# Tuning a nanobody against uroporphyrinogen-III C-methyltransferase

The starting design is a 125-residue nanobody that rests all three binding loops, its CDRs, on a patch of loops and helices in uroporphyrinogen-III C-methyltransferase.

Target sequence: MSVRVRRVYEPPEPDDGVRVLVDRLWPRGLSKDAAQVDEWPKALTPSTELRRRYHAGEGSYEEFGRRYEEELAAPEAVELLDRVRELAGKGTVTLLTAAKDPEESHAAVLARLLRT

Starting nanobody: EVQLVESGGGVVQPGRSLRLSCAASGFTLDYYFMHWVRQAPGKGLEWIGNIIDERLIDYNPSLKSLVTISRDDSTNTLYLQMNSLRAEDTAIYYCARPAGFIIRNLPSIEGLEYWGKGTLVTVSS

Predicted structure:
Amino acid sequence: MSVRVRRVYEPPEPDDGVRVLVDRLWPRGLSKDAAQVDEWPKALTPSTELRRRYHAGEGSYEEFGRRYEEELAAPEAVELLDRVRELAGKGTVTLLTAAKDPEESHAAVLARLLRT
Amino acid sequence: EVQLVESGGGVVQPGRSLRLSCAASGFTLDYYFMHWVRQAPGKGLEWIGNIIDERLIDYNPSLKSLVTISRDDSTNTLYLQMNSLRAEDTAIYYCARPAGFIIRNLPSIEGLEYWGKGTLVTVSS
């Protein structure tokens, strides 16, 4: 089982496996054909309010991560997490984000949760 | 459960405009590619277009200049605006949703699992 995190603006690679966009909004300037996104489970993304607070510098990344995990306990999100875990059990899943530092983003929080 | 209800059809004169609505319940509209499809009398299904995001809307090239798809997430409603209607636009118009969140598709009706009953648009003098 492999869960990777990559920036959506980096070129797709064959080793990416299933490419899953975990941003709320489609990446600016990137066509569907260029992005090669396989799935876009928008219910796995942080709420607008949580994103706004974090982008405004309110609270730490650790506090953001805790609140995001609380949001992911919602029924729709639990179902989607289980789907993504199922995919990751069969091959590589690559979580995609426009965040400039994917390893300090919500995608990294998701990757940790998916790895059990 | 998942329900899609189209409305706004009726008899209109050629050259007029019409806006169709699709009320969605049982799911959050914003999370899915939503599609409009039509079927003219005696013909097969014709894909009109889809939307998942204001930044990602695709149209059938032959209809692109005549239609606009939009959505209102606060009312969980999908819209189809049709302009300069012609007799050949007479059809039953459906909204439809795929089973999941797969977005790597050709523009097609394949994989659309939930459909409304449709709303009839008749373009007649």
């Amino acid at each position: 089982m492999s869960v990777r995190v990559r920036r959506v603006y980096e070129p797709p690679e064959p080793d990416d496996g299933v490419r899953v966009l975990v941003d709320r909004l489609w990446p600016r300037g990137l066509s569907k054909d260029a992005a090669q996104v396989d799935e876009w489970p928008k219910a796995l993304t942080p709420s607008t309010e949580l994103r706004r607070r974090y982008h405004a510098g309110e609270g730490s990344y650790e506090e953001f991560g805790r609140r995001y995990e609380e949001e992911l306990a919602a029924p729709e999100a639990v179902e989607l997490l289980d789907r993504v875990r199922e995919l990751a059990g069969k091959g590589t899943v690559t979580l995609l984000t426009a965040a400039k530092d994917p390893e300090e983003s919500h995608a990294a929080v998701l990757a940790r949760l998916l790895r059990t | 459960e998942v329900q899609l209800v189209e409305s706004g059809g009726g008899v209109v004169q050629p050259g007029r405009s019409l806006r169709l609505s699709c009320a969605a319940s049982g799911f959050t509209l914003d999370y899915y590619f939503m599609h409009w499809v039509r079927q003219a009398p005696g013909k097969g299904l014709e894909w009109i277009g889809n939307i998942i995001d204001e930044r990602l809307i695709d149209y059938n090239p032959s209809l692109k200049s005549l239609v606009t798809i939009s959505r209102d997430d606060s009312t969980n409603t999908l819209y189809l605006q049709m302009n300069s209607l012609r007799a050949e636009d007479t059809a039953i118009y459906y909204c439809a949703r795929p089973a999941g969140f797969i977005i790597r598709n050709l523009p097609s009706i394949e994989g659309l699992e939930y459909w409304g009953k449709g709303t009839l648009v008749t373009v007649s003098s």

CDR3 pairs backbone to backbone with the target's Asp38 and Trp40. CDR2 lies against target Trp26 and Trp40, while CDR1 reaches target Arg24, Lys42 and Ala43. Numbering is sequential along each chain, without an antibody scheme.

Each design applies swaps to the parent sequence, the best one so far. All structures and binding effects here come from computation rather than measurement.

## 1. Arg104 to Asn

Here, swapping Arg104 to Asn in CDR3 lowers predicted binding. The arginine forms a salt bridge with target Asp38, which a shorter, neutral asparagine cannot reproduce. That is a plausible cause, though the variant has no reliable pose to inspect.

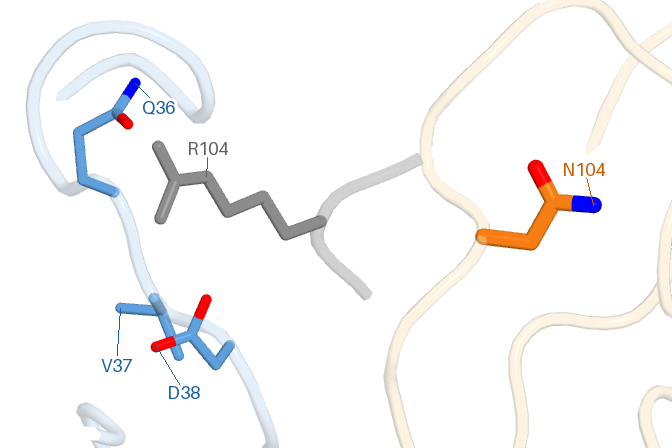
Arg104 to Asn, overlaid on the parent's pose, with the old side chain gray, the new one orange and target Gln36, Val37 and Asp38 blue. Here and below, any dashes link polar atoms that lie close in one sampled model; the discussion ignores those that don't recur across predictions.

## 2. Leu56 to Phe

The swap under evaluation is Leu56 to Phe, and the result is a looser predicted binder than the parent sequence. This CDR2 leucine nestles against target Trp26 and Lys32. A rigid ring may fit there less well, but its placement is uncertain.

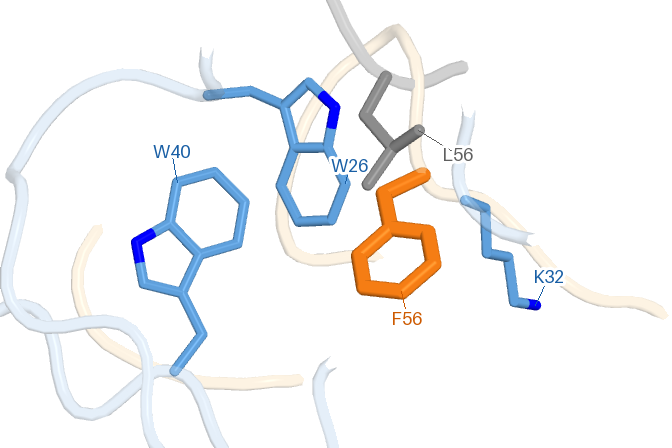
Leu56 to Phe beside target Trp26, Lys32 and Trp40.

## 3. Asp30 to Arg, Tyr31 to Leu, Ile102 to Leu

With these three swaps, the modelled nanobody appears to bind far less tightly. In the parent, Asp30 pairs with target Arg24 and Lys42, Tyr31 leans on target Lys42 and Ala43, and Ile102 touches target Glu39. Placing arginine near two positive residues could cause repulsion, although no dependable pose emerges and the swaps cannot be separated.

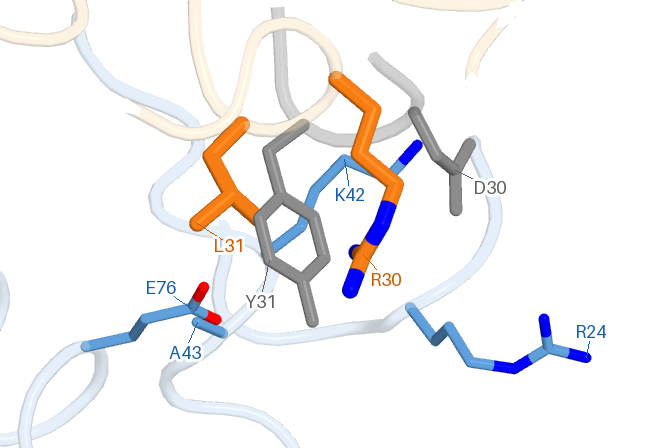
Tyr31 to Leu and Asp30 to Arg near target Arg24, Lys42 and Ala43.

## 4. Ile103 to Leu, Arg104 to Asn, Asn105 to Thr

If this CDR3 trio is tested, it is expected to come out far behind the parent sequence. Ile103 lies against target Trp26 and Val37, while Asn105 has no steady partner. Removing Arg104, the partner of target Asp38, was already unfavorable alone. With no trustworthy pose, the contacts cannot explain the further drop.

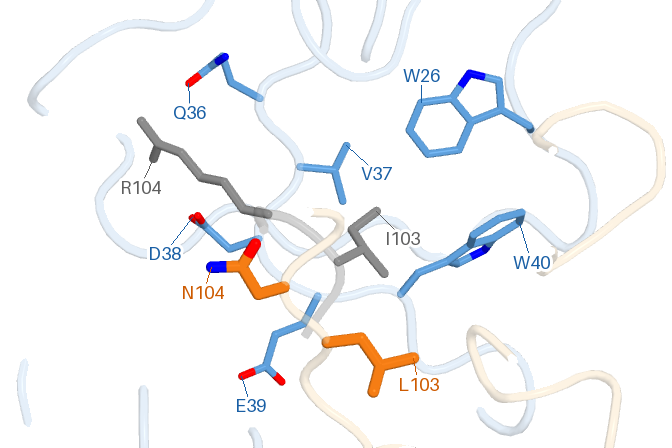
Ile103 to Leu and Arg104 to Asn, overlaid on the parent's pose near target Trp26, Val37 and Asp38.

## 5. Tyr31 to Thr, Asp58 to Leu, Asn105 to Gln

Against the parent sequence, this variant loses heavily on predicted affinity. It gives up the Tyr31 ring beside target Lys42 and Ala43, along with the CDR2 charge that pairs Asp58 with target Lys32. Its binding position is unresolved, so no single swap can take the blame. The starting design remains the parent.

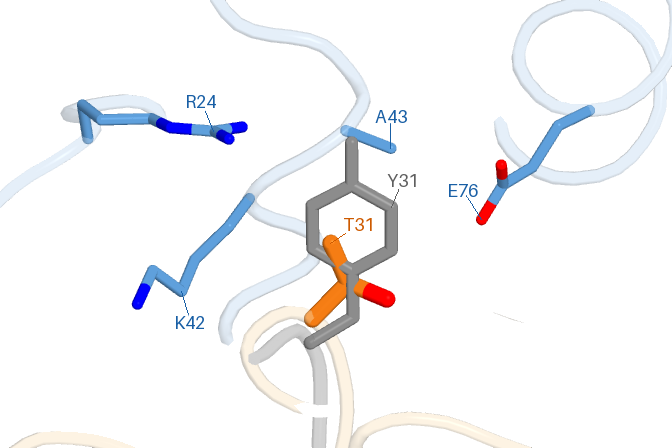
Tyr31 to Thr among target Arg24, Lys42, Ala43 and Glu76.

## 6. Ile102 to Thr

After Ile102 to Thr in CDR3, the nanobody is predicted to bind tighter. Isoleucine merely rests against target Glu39, whereas threonine hydrogen-bonds to it through both backbone and side chain. A hydroxyl probably suits this acidic neighbor better than a hydrocarbon does. The binder's Phe101 also gains contact with target Arg83. Thr102 is carried forward.

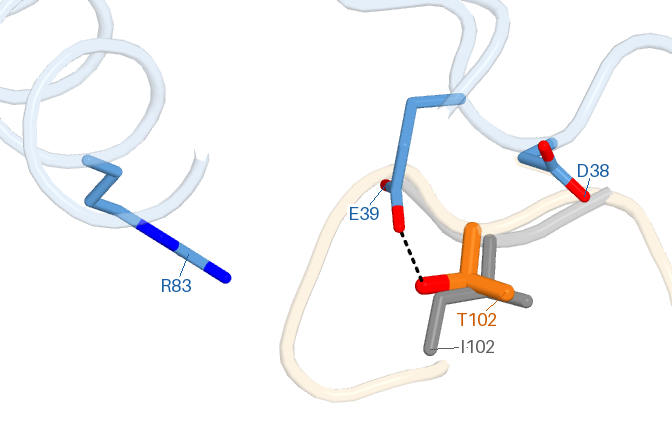
Ile102 to Thr beside target Asp38, Glu39 and Arg83.

## 7. Gly100 to Ser, Phe101 to Asn, Ile103 to Leu

Here three CDR3 swaps together raise predicted binding. Ser100 hydrogen-bonds to target Arg83, which glycine only grazed. Asn101 gives up the ring's broad packing, but keeps the backbone pairing with target Trp40 and adds a side-chain bond to that backbone. Leu103 extends its packing to target Asp38 and Glu39.

Elsewhere, the binder's Tyr32 and Thr102 gain hydrogen bonds to target Glu76 and Arg83 respectively, while its Ile52 and Asp53 lose theirs. The new polar network may outweigh those losses. All three swaps join the parent sequence.

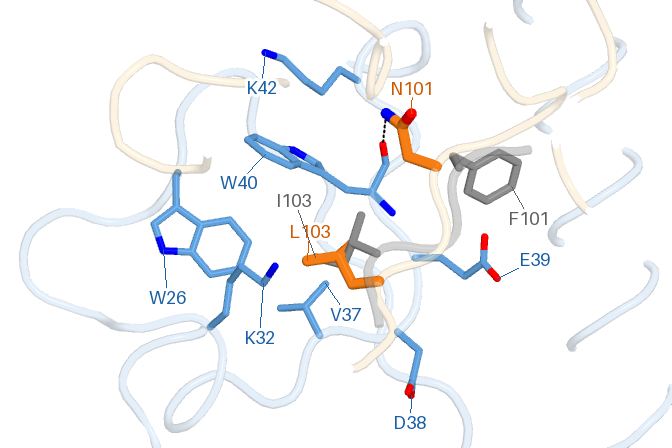
Ile103 to Leu and Phe101 to Asn along target Trp26 and Val37 through Trp40.

## 8. Tyr31 to Asn, Ile52 to Val, Asp58 to Glu

This set spans CDR1 and CDR2, and the result is predicted to be about as tight a binder as the parent sequence. Asn31 trades packing against target Arg24 for hydrogen bonds to it and to target Glu76. Val52 stays on target Trp40, and Glu58 preserves the salt bridge to target Lys32. The exchanges seem to balance, and the parent stays unchanged.

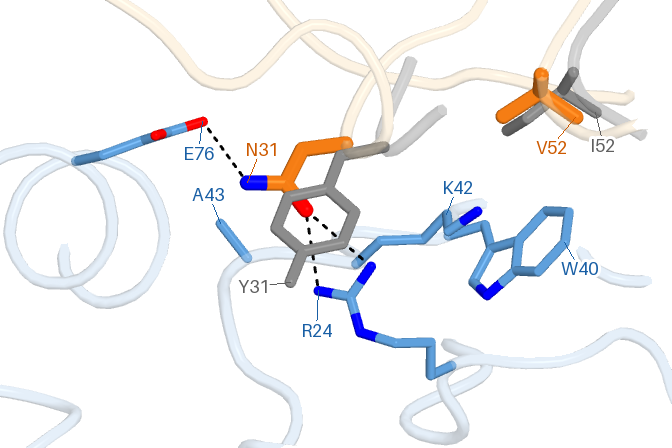
Tyr31 to Asn and Ile52 to Val near target Arg24, Trp40, Lys42 and Glu76.

## 9. Ile52 to Leu, Asp58 to Leu, Leu103 to Phe

With these swaps, the modelled nanobody appears to bind about as tightly as before. Leu52 exchanges packing for a backbone bond to target Lys42. Leu58 forfeits the salt bridge to target Lys32, but Phe103 reaches that lysine and keeps the backbone pairing with target Asp38. Either the bridge matters little or other contacts compensate. None of the swaps is kept.

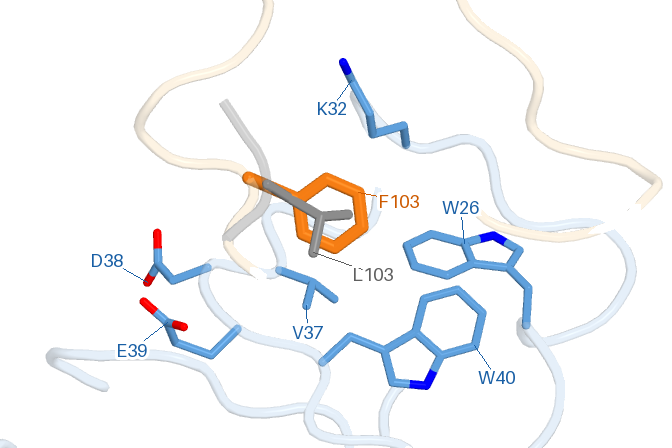
Leu103 to Phe beside target Trp26, Lys32, Val37 and Trp40.

## 10. Asp30 to Glu, Ser100 to Pro, Leu103 to Ile

If this combination is tested, it is predicted to finish far behind the parent sequence. Glu30 still pairs with target Arg24 but loses the backbone bond to target Lys42. Pro100 leaves target Arg83 for Glu79, and the binder's Asn101 and Ile103 lack their backbone pairings with the target. Proline's constrained ring may distort CDR3, though it is not tested alone.

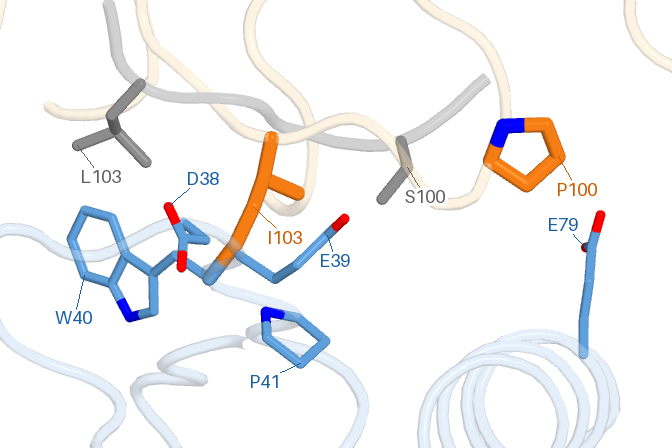
Leu103 to Ile and Ser100 to Pro near target Asp38, Trp40 and Glu79, with the parent overlaid on the new pose.

## 11. Leu56 to Ala, Ser100 to Pro, Pro107 to Gly

Against the parent sequence, this design loses by a wide margin on computed affinity. Small Ala56 gives up leucine's contacts with target Trp26, Lys32 and Trp40. Pro100 has no hydroxyl for target Arg83, and the binder's Thr102 loses hydrogen bonds to target Glu39 and Arg83. CDR3 position 107 has no steady contact either way. Lost packing and lost polar bonds could both contribute.

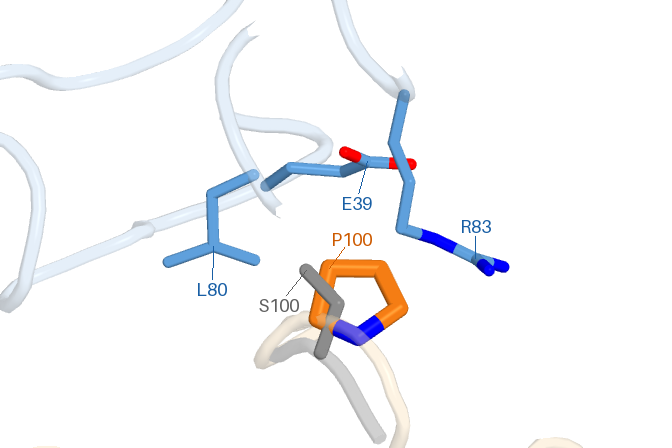
Ser100 to Pro near target Glu39, Leu80 and Arg83.

## 12. Asn101 to Phe

After Asn101 to Phe, the nanobody is expected to bind much more loosely. The restored ring touches more of the target, including Pro41, Leu80 and Arg83, but cannot make asparagine's side-chain hydrogen bond. The binder's Ser100 also lets go of target Arg83, and Thr102 loses a bond to target Glu39. This single swap supports Asn101 in the current loop, probably because it lets its polar neighbors engage too.

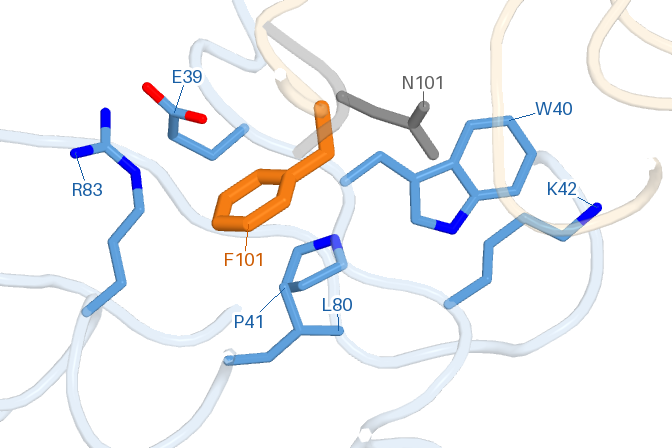
Asn101 to Phe among target Trp40, Pro41, Leu80 and Arg83.

## 13. Tyr31 to Trp, Leu56 to Tyr, Leu103 to Trp

Here three larger aromatics lower predicted binding. Trp31 no longer reaches target Lys42, and Tyr56 only brushes target Trp26 and Lys32. Trp103 keeps its backbone pairing and touches target Lys32, while the binder's Asp58 loses its salt bridge there. The extra bulk seems to displace useful contacts.

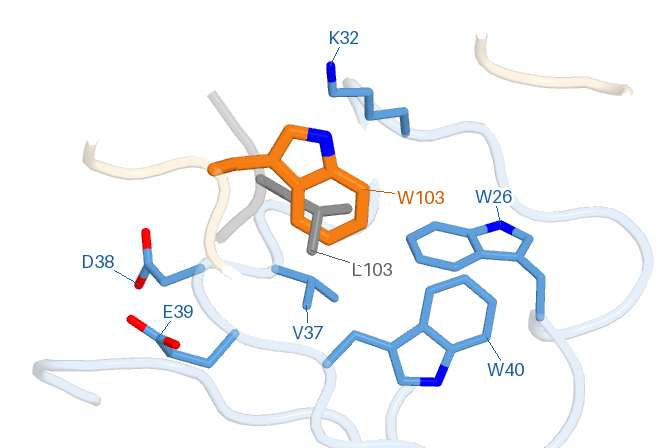
Leu103 to Trp beside target Trp26, Lys32, Val37 and Trp40.

## 14. Ile52 to Val, Arg55 to Asn, Pro107 to Asn

These swaps span CDR2 and CDR3, and the result is a tighter predicted binder than the parent sequence. Val52 stays against target Trp40 and bonds through its backbone to target Lys42, while the binder's Asp53 gains packing on the former and a salt bridge to the latter. Neither new asparagine makes steady contact, but removing Arg55 may ease repulsion from target Arg28. Val52 also appeared in the tie of design 8, so credit goes to the combination. All three swaps are carried forward.

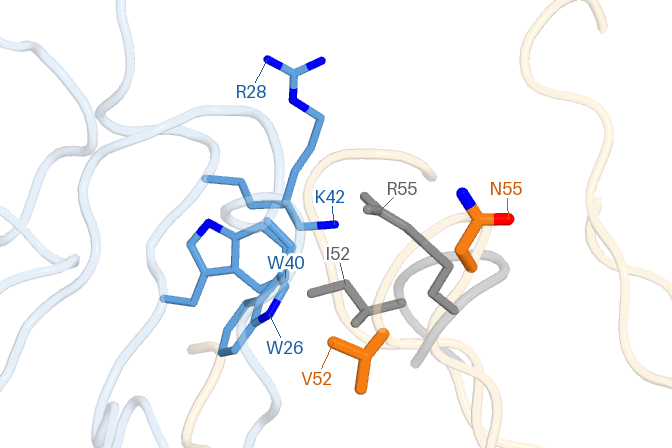
Ile52 to Val and Arg55 to Asn near target Trp26, Arg28, Trp40 and Lys42.

## 15. Phe33 to Lys, Val52 to Trp, Ala99 to Arg

With one swap in each CDR, the modelled nanobody appears to bind far less tightly. Trp52 adds contact with target Trp26, and Arg99 forms salt bridges with target Glu79 and Glu86. However, Lys33 loses phenylalanine's packing on target Trp40, Thr102 releases target Arg83, and the binder's Glu113 sits near the like-charged target Glu79. The new contacts apparently cannot cover these costs.

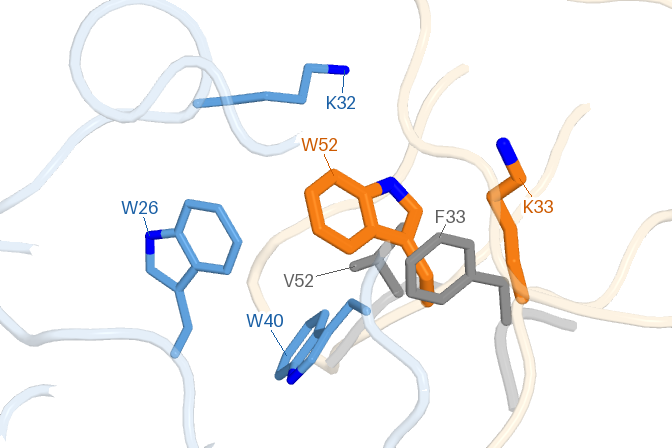
Val52 to Trp and Phe33 to Lys near target Trp26, Lys32 and Trp40.

## 16. Ser100 to Asp, Leu103 to Trp, Arg104 to Lys

If these CDR3 swaps are tested, the prediction puts them far behind the parent sequence. They alter Ser100's hold on target Arg83, Leu103's fit against target Trp26 and Val37, and Arg104's bridge to target Asp38. The new charges look complementary on paper, but the variant cannot be placed reliably, so the cause remains open.

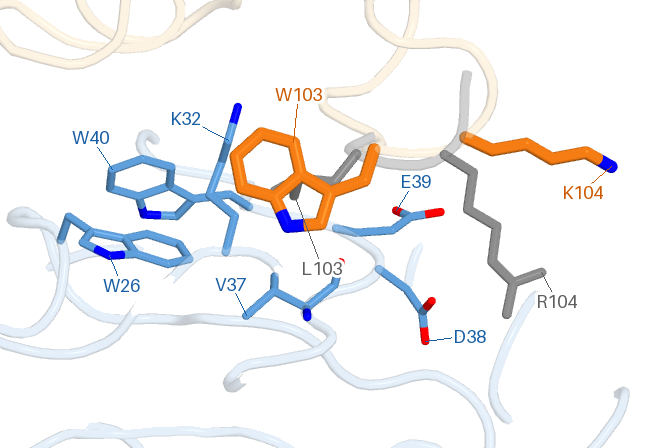
Leu103 to Trp and Arg104 to Lys near target Trp26, Val37 and Asp38.

## What this target wants

Design 14 is the best overall, with a confidently modelled interface and far stronger predicted binding than the start. It carries Ile52 to Val, Arg55 to Asn, Gly100 to Ser, Phe101 to Asn, Ile102 to Thr, Ile103 to Leu and Pro107 to Asn.

Final nanobody: EVQLVESGGGVVQPGRSLRLSCAASGFTLDYYFMHWVRQAPGKGLEWIGNIVDENLIDYNPSLKSLVTISRDDSTNTLYLQMNSLRAEDTAIYYCARPASNTLRNLNSIEGLEYWGKGTLVTVSS

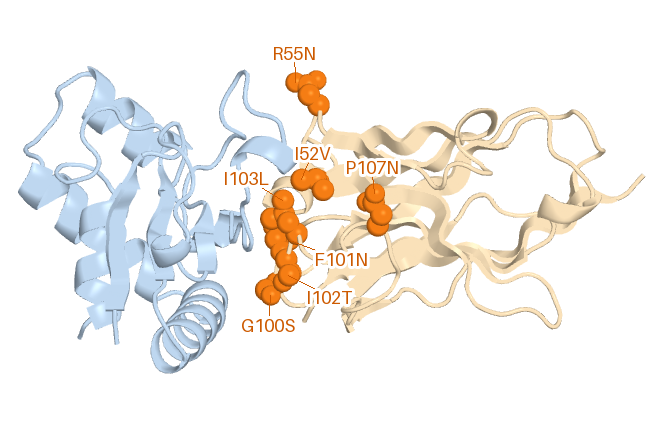
The final complex, with the target pale blue, the binder pale orange and side chains that differ from the start as orange spheres.

The predictions favor a CDR3 that pairs with the backbone of target Asp38 and Trp40 and offers compact polar side chains: Ser100 for target Arg83, Asn101 for the target's Trp40 backbone, and Thr102 for target Glu39 and Arg83. Hydrophobic Leu103 then covers target Trp26 and Val37, and positive Arg104 meets target Asp38. Single swaps support the choices at 101, 102 and 104, while the evidence at 100 and 103 comes from combinations.

Around that core, the favored design sets hydrophobic Phe33, Val52 and Leu56 against the target's Trp40 and Trp26. Its acidic Asp30, Asp53 and Asp58 face target Arg24, Lys42 and Lys32 respectively, although the last pairing can be traded away. Its Tyr31 and Tyr32 hydrogen-bond to target Arg24 and Glu76.

The predictions disfavor Asn104, Phe56 and, within the polar loop, Phe101. Combinations containing Pro100, Arg30, Lys33 or added tryptophans also fare poorly. On this surface, preserving the CDR3 hydrogen bonds appears to matter more than adding bulk.